# Shaping a minibinder for a response regulator

The starting design is a 64-residue minibinder whose three helices lie against a largely helical surface of its target, a response regulator. The structures and binding outcomes described here are computational estimates, and none has been measured.

Target sequence, possibly a single domain: MKFDPLIAQIIVARNFDHFTTSDVRSAYIALKKDPSIDPIHVRRKIYSELLKLVKKGWLKKLISNKKGFTRFSKTEAFNVETITLKSKLEARNEMDELNNQRPKLLEKLNKYKAEMLLNIGESEAYKELYLEFPELVDEIQPKYNKARDNNTKVLGKIKAIESLLKLNGSVEEI

Starting design: MTERERRRAFKAGFSRAGQEGWAESTEGFIRIFADSTDPEVRALLDIARRDLREMREIMAEEDQ

Predicted structure:
């Protein structure tokens, strides 16, 4: 079972019982501190997560005649240690997958760095030829521009790989 | 013309978009290889830093 760790953190509190989806959402937004959060999307996500626990028998759904007043109560099967451990295992599994890909990402990064040096060397050679033969600028400039365009493409690829490797570095803090 | 004057003329021949793309690519090269100990790469970095400074001067002059 995959379960959101922030929602788990909220509902495991001892005095957090007989709550609505909106109660959980208010706490979630306060803890997340992300101004781009869509409250409608978050409410739907939270409701879906709470229903997983109802299905397992850890929560009881108290149905109301009025929409939006559905309440959830913790049952005797509600287990703080199990919910907390499950949330930590899911975070660890995501880190393990990123670590499995790290050697391949580093190989690609090194390949693109080598390609960048080649393109820099080529463009420097055209610039040196222009400095020696400025009358050939019309023949040299397009070739120089092409080498620089190729280097820009490689820089974009390097930036993409670096972004993914940065995520790996962040997850090492378990 | 001196070598420096020829370098500036070459850089001034780019469009503004070409100058901006050139500068971004050169900044990327400098960042990525800044810690290299290879003397040939260090020489390329010295050239790149000089040329980036010159390009920025040209762009600043054109903005006046």
């Amino acid at each position: 079972m995959k379960f959101d760790p922030l929602i788990a953190q909220i509902i495991v509190a001892r005095n957090f019982d007989h709550f609505t989806t909106s109660d959980v959402r208010s706490a979630y937004i306060a803890l997340k501190k992300d101004p781009s959060i869509d409250p409608i999307h978050v409410r739907r996500k939270i409701y879906s997560e709470l229903l997983k626990l109802v299905k397992k028998g850890w929560l009881k759904k108290l149905i109301s005649n009025k929409k939006g007043f559905t309440r959830f109560s913790k049952t005797e099967a509600f287990n703080v240690e199990t919910i907390t451990l499950k949330s930590k295992l899911e975070a660890r599994n995501e880190m393990d997958e990123l670590n499995n890909q790290r050697p391949k990402l580093l190989e690609k990064l090194n390949k693109y760095k080598a390609e960048m040096l080649l393109n820099i060397g080529e463009s420097e050679a055209y610039k040196e030829l222009y400095l020696e033969f400025p009358e050939l600028v019309d023949e040299i400039q397009p070739k120089y521009n092409k080498a620089r365009d190729n280097n820009t493409k490689v820089l974009g690829k390097i930036k993409a790989i670096e972004s993914l490797l940065k995520l790996n570095g962040s997850v090492e803090e378990i | 013309m001196t070598e420096r004057e020829r370098r500036r003329a070459f850089k001034a021949g780019f469009s503004r978009a070409g100058q901006e793309g050139w500068a971004e690519s050169t900044e990327g090269f400098i960042r990525i290889f800044a810690d290299s100990t290879d003397p040939e790469v260090r020489a390329l970095l010295d050239i790149a830093r000089r040329d980036l400074r010159e390009m920025r001067e040209i762009m600043a002059e054109e903005d006046q």

Binder helix 1 rests near target Y130 and L131, helix 2 runs from target Y144 and R148 across to M116 and L117, and helix 3 meets target L117, I120 and K127. Throughout, residues numbered above 100 belong to the target and the rest to the binder. Each candidate mutates the working design, the best so far, and is compared with it.

## 1. F14Y + R31W

F14, in the binder's first loop, packs against target Y144, while R31 on helix 2 forms a salt bridge with E162. Would F14Y + R31W likely compromise the binder's hold?

Result: Yes, the predicted hold weakens. Y14 keeps Y144 and adds packing and a hydrogen bond with N145, but W31 merely leans on E162. Losing the charge pair may outweigh the gain.

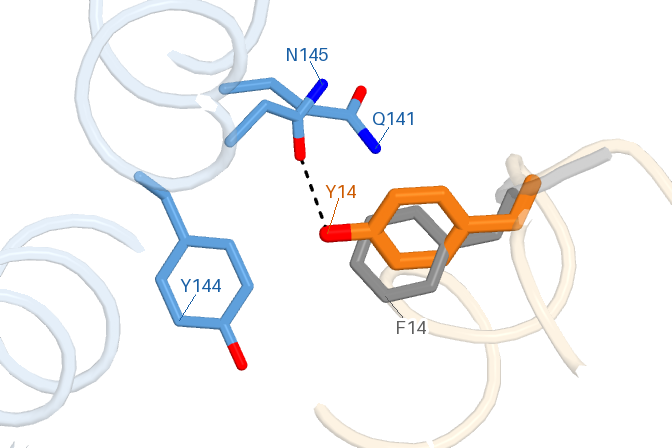
F14Y is shown with the old side chain in gray, the new one in orange, and target Q141, Y144 and N145 in blue. Throughout, dashed lines are the polar contacts of just the one model drawn; the discussion ignores those that don't recur across predictions.

## 2. A9V + I47R

A9 on helix 1 grazes target Y130, and I47 on helix 3 grazes E124 and K127. How would you characterise the effect of A9V + I47R?

Result: Unfavourable: predicted binding suffers. V9 packs on Y130 and R47 forms salt bridges with E124 and E128, yet hydrogen bonds from R6 to L131, and from W22 and T26 to R148, disappear. The larger side chains may nudge the binder out of position.

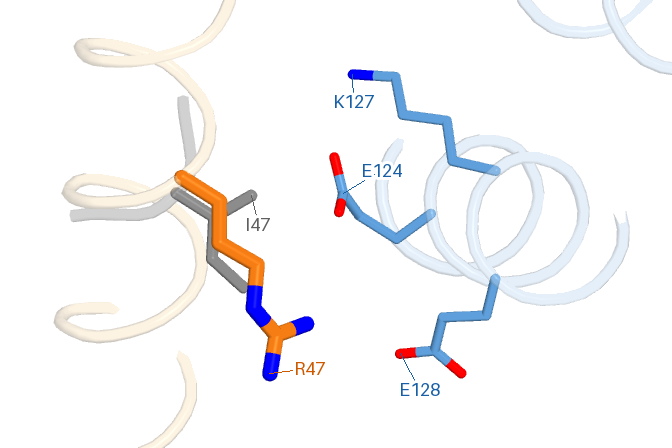
I47R is shown with target E124, K127 and E128.

## 3. R31Q + F33D

On helix 2, R31 pairs with target E162 and F33 packs against K113, M116 and L117. Does the R31Q + F33D variant lose affinity?

Result: Yes, predicted affinity falls sharply, and no reliable binding arrangement emerges. Aspartate probably suits this greasy patch poorly, while glutamine cannot preserve the salt bridge.

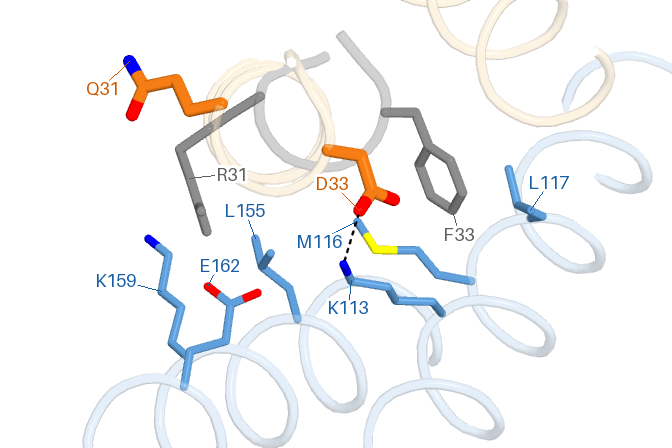
F33D and R31Q are shown with target K113, M116, L117 and E162.

## 4. F10Y + F29Y

F10 on helix 1 nestles among target K127, Y130, Q141 and Y144. F29 on helix 2 covers M116, L117 and I120. Is binding gained or reduced with F10Y + F29Y?

Result: Greatly reduced, by prediction, with the binder's placement uncertain. Each ring acquires a hydroxyl, and at least one site may lack room or a polar partner for it.

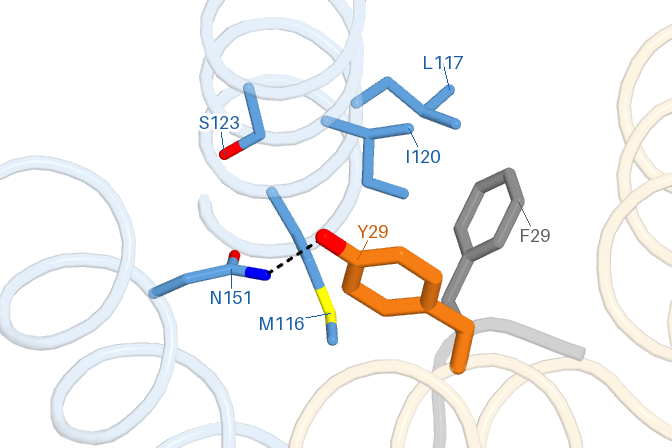
F29Y is shown with target M116, L117 and I120.

## 5. F14Y + D51A

Loop residue F14 rests on target Y144. D51 on helix 3 forms a salt bridge with K127 but also lies near the like-charged E124. Is complex formation favoured or disfavoured by F14Y + D51A?

Result: It is predicted to be strongly disfavoured, and no dependable complex appears. The salt bridge may be worth more than relief from repulsion, though F14Y could share the blame.

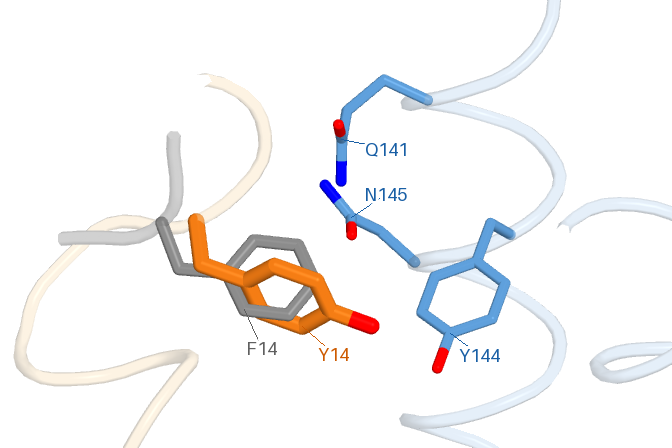
F14Y, laid onto the earlier design's pose, is shown with target Q141, Y144 and N145.

## 6. F10L + F14L + R31E

F10 and F14 both contact target Y144, with F10 also reaching K127, Y130 and Q141, and R31 pairs with E162. What consequence does F10L + F14L + R31E have for binding?

Result: Modelled binding becomes weaker. L10 only brushes Q141, L14 only brushes N145, and E31 finds no lasting partner. Helix 2 gains hydrogen bonds to T152, but R6 and R7 release L131. Lost packing and a reversed charge beside E162 are plausible causes.

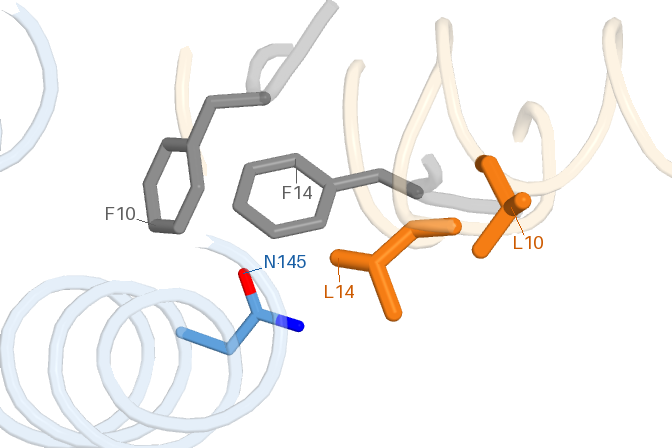
F10L and F14L are shown near target N145, with the old binder laid onto the new pose.

## 7. F10L + W22F + R31E

W22 on helix 2 packs against and hydrogen-bonds with target Y144 and R148. F10 lies between K127, Y130, Q141 and Y144, and R31 pairs with E162. Would F10L + W22F + R31E likely compromise the hold?

Result: Yes, the predicted hold is far weaker, with no convincing placement. Candidate 6 shares F10L and R31E yet still docks, so trimming W22 may be harder to tolerate than trimming F14 in that setting.

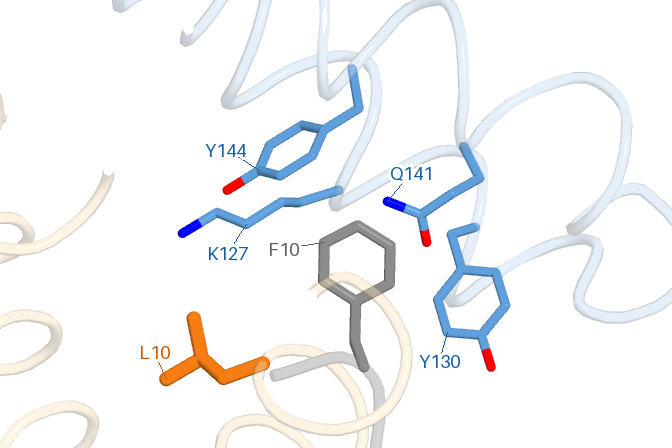
F10L is shown with target K127, Y130, Q141 and Y144.

## 8. F10M + G28E

F10 presents its ring to target K127, Y130, Q141 and Y144, while G28 on helix 2 lightly touches M116 and L155. How would you characterise the effect of F10M + G28E?

Result: Very unfavourable: computed binding suffers badly, and the docking is unreliable. Flexible methionine may replace the ring poorly, and glutamate may crowd a charge against hydrophobic residues.

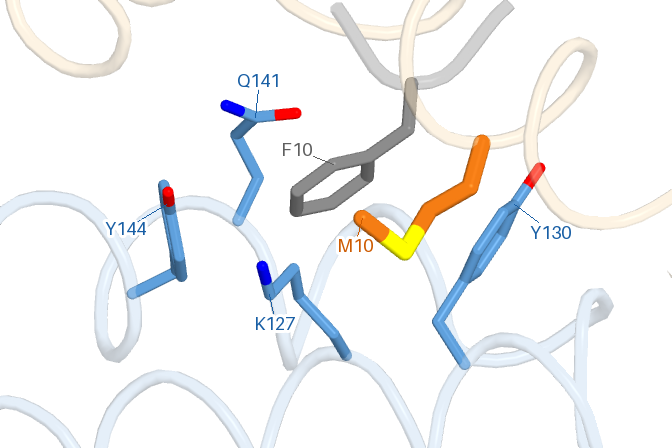
F10M is shown with target K127, Y130, Q141 and Y144.

## 9. F29M + R31K + L44Y

F29 covers target M116, L117 and I120, L44 on helix 3 also touches I120, and R31 pairs with E162. Does the F29M + R31K + L44Y variant lose affinity?

Result: Yes, predicted affinity drops, and the binder sits differently. M29 moves to L155, Y44 contacts I120 and L155, and K31 has no stable partner despite its positive charge. The shapes of these side chains seem to help position the binder.

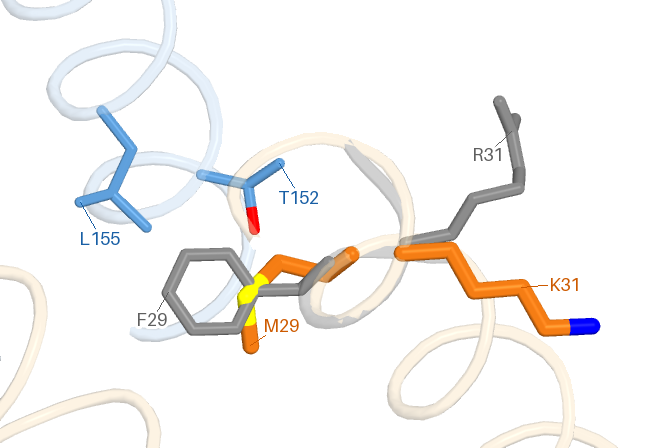
F29M and R31K are shown with target T152 and L155, with the old binder laid onto the new pose.

## 10. I32H

I32 on helix 2 packs among target K113, M116 and I158. Is binding gained or reduced with I32H?

Result: Predicted binding is greatly reduced, leaving no trustworthy arrangement. This mutation stands alone, so the effect belongs to position 32. A flat, polar ring probably cannot fill a site suited to a branched hydrocarbon.

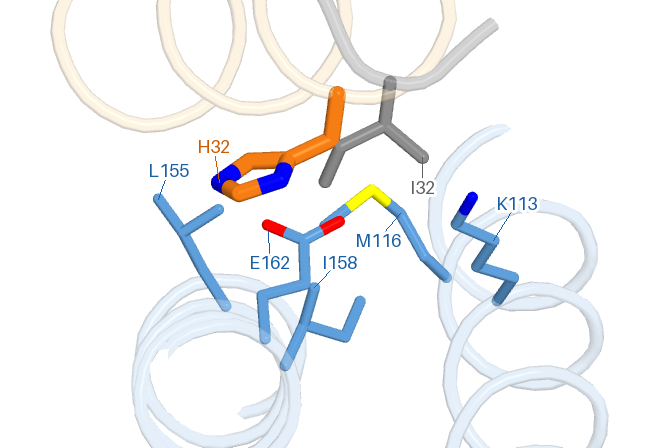
I32H is shown with target K113, M116 and I158.

## 11. K11W + G18R + S25N

K11 on helix 1 and G18 on helix 2 make no persistent target contact, while S25 on helix 2 hydrogen-bonds to target N151. Is complex formation favoured or disfavoured by K11W + G18R + S25N?

Result: Favoured in the prediction, and this becomes the working design. W11 packs on K127 and Y144, R18 packs on N145 and forms a salt bridge with D149, and N25 hydrogen-bonds to R148, N151 and T152. F10 loses touch with Q141. Recruiting idle positions probably helps, although no mutation can be credited separately.

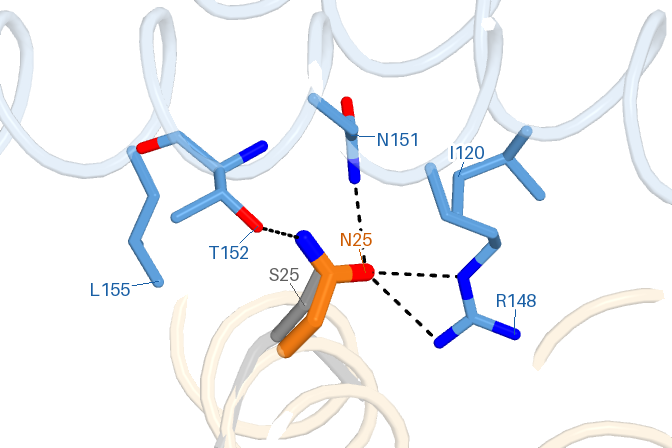
S25N is shown with target R148, N151 and T152.

## 12. F10Y + F29Y

In the new working design, F10 contacts target K127, Y130 and Y144, and F29 contacts L117 and I120. What consequence does F10Y + F29Y have here?

Result: Predicted binding becomes much weaker. Y10 retains only Y130, and Y29 only I120. As in candidate 4, the added hydroxyls seem to disturb close packing.

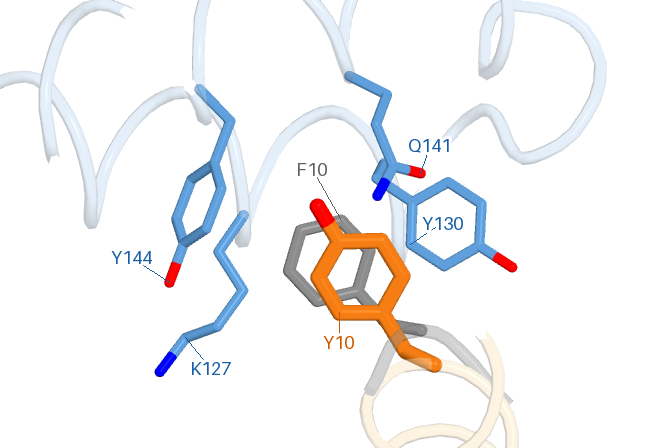
F10Y is shown with target K127, Y130, Q141 and Y144.

## 13. F29Y + I32R

F29 lies against target L117 and I120, and I32 against K113, M116 and I158. Would F29Y + I32R likely compromise the hold?

Result: Yes, the modelled hold weakens severely. Y29 trades L117 for M116. R32 leaves isoleucine's site to pack on L155 and pair with E162, while R31 loses that salt bridge and N25 its bond to T152. Hydrophobic packing appears to be sacrificed for a charge pair the binder already has.

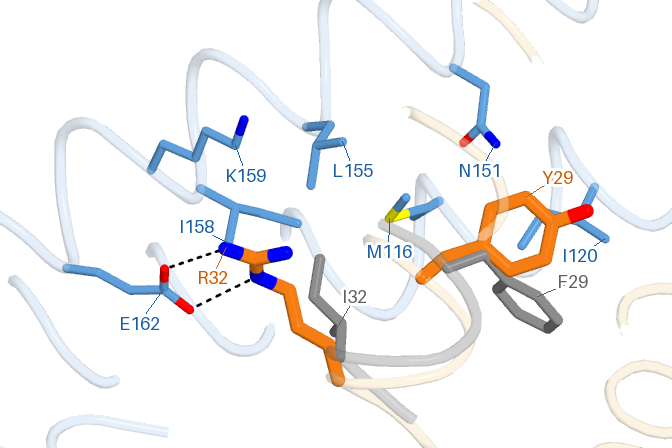
I32R and F29Y are shown with target M116, I120, L155, I158 and E162.

## 14. W22I

W22 now packs on target Y144, N145 and R148, and its backbone hydrogen-bonds to R148. How would you characterise the effect of W22I?

Result: Favourable: predicted binding improves, and W22I is carried forward. I22 still packs on Y144 and R148 but adds nothing new, so the contacts do not explain the gain. Perhaps a compact side chain fits better with W11 and R18 present.

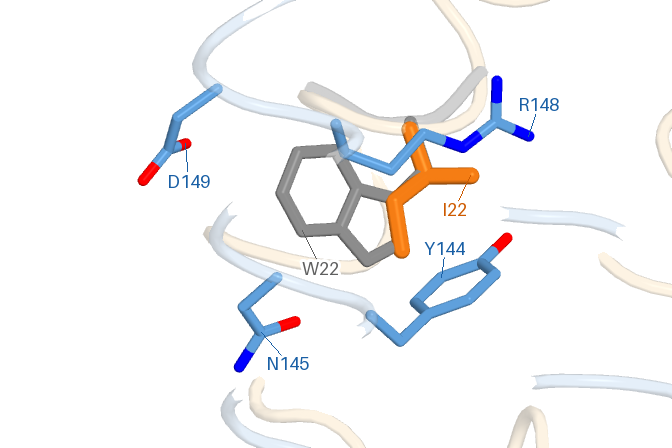
W22I is shown with target Y144, N145, R148 and D149.

## 15. A9Q + F10L

On helix 1, A9 skims target Y130 and F10 packs on K127, Y130 and Y144. Does the A9Q + F10L variant lose affinity?

Result: Yes, it is predicted to. Q9 still only skims Y130, and L10 keeps K127 and Y130 but misses Y144. W11 and I22 also lose Y144, although E24 gains a salt bridge with K159. The F10 ring may help organise the whole cluster around Y144.

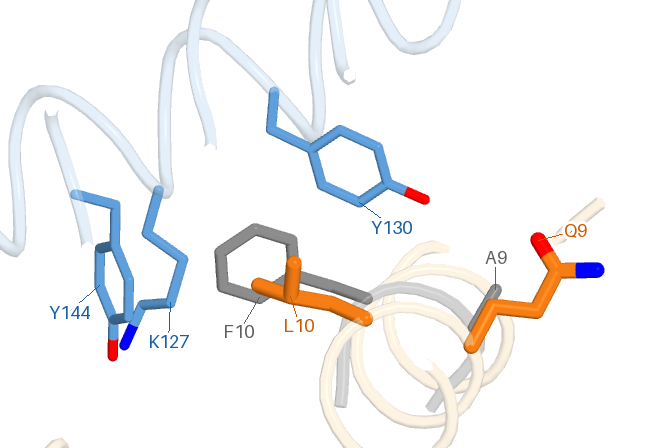
F10L and A9Q are shown with target K127, Y130 and Y144.

## 16. W11Q + F33L

W11 lies against target K127 and Y144, and F33 against K113, M116 and L117. Is binding gained or reduced with W11Q + F33L?

Result: Sharply reduced, according to the prediction. Q11 makes no lasting contact, L33 loses K113, and I22 comes away from Y144 and R148. Shrinking aromatic residues on both helices probably loosens the fit.

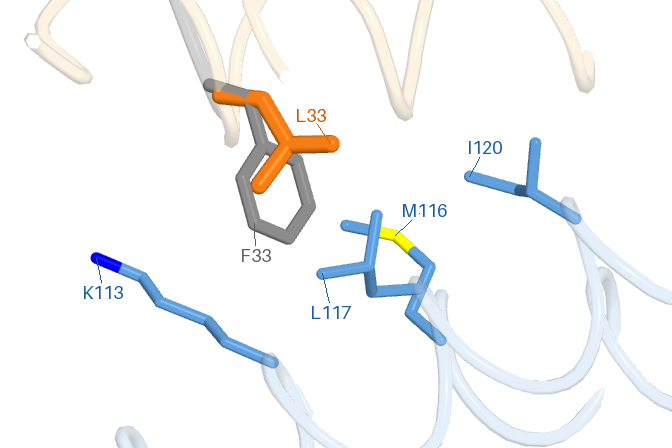
F33L is shown with target K113, M116, L117 and I120.

## 17. F14N + N25G

Loop residue F14 now packs on target Q141, Y144 and N145, while N25 hydrogen-bonds to R148, N151 and T152. Is complex formation favoured or disfavoured by F14N + N25G?

Result: It is predicted to be favoured, and both mutations are kept. N14 hydrogen-bonds to Q141 and N145, whereas G25 only grazes R148, N151 and L155. R6 gains contacts with Y130 and P134, and the F10 backbone bonds to Q141, though F10 loses K127 and I22 loses Y144. Smaller residues may let the binder settle differently, and the hydrogen bonds of N25 appear dispensable here.

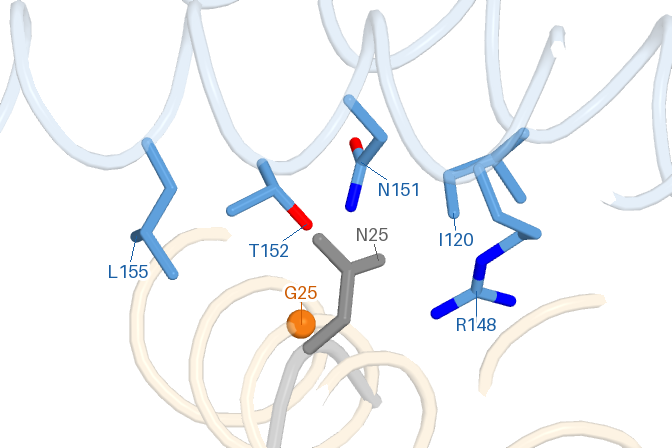
N25G is shown with target R148, N151, T152 and L155.

## What this target wants from a binder

Candidate 17 is the best design overall, carrying K11W + F14N + G18R + W22I + S25G relative to the start. Its predicted binding is far better, and its interface is modelled with confidence.

Final design: MTERERRRAFWAGNSRARQEGIAEGTEGFIRIFADSTDPEVRALLDIARRDLREMREIMAEEDQ

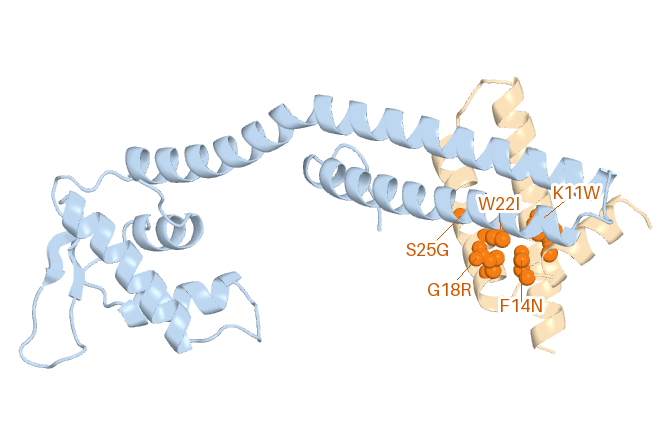
The final complex shows the target in pale blue, the binder in pale orange, and side chains that differ from the start as orange spheres.

The predictions favour hydrophobic cover for two target patches. Binder F10 and W11 supply aromatic rings around target K127, Y130, Q141 and Y144. Binder F29, I32 and F33, supported by V41 and L44, cover target K113, M116, L117, I120 and I158.

Around these patches, the predictions favour matched polar partners: binder N14 with target Q141 and N145, R18 with D149, E24 with K159, T26 with R148, R31 with E162, and D51 with K127. Near target R148, they favour a compact isoleucine at binder position 22 and accommodate glycine at 25.

The changes to avoid, on these predictions, are polar or charged residues at 32 and 33, tyrosine at 10 and 29, loss of the rings at 10, 11, 29 and 33, and removal of the charge at 31 or 51. Only I32H and W22I are tested alone, so the other preferences are inferred from combinations. A new contact is most promising when the existing interface stays in place around it.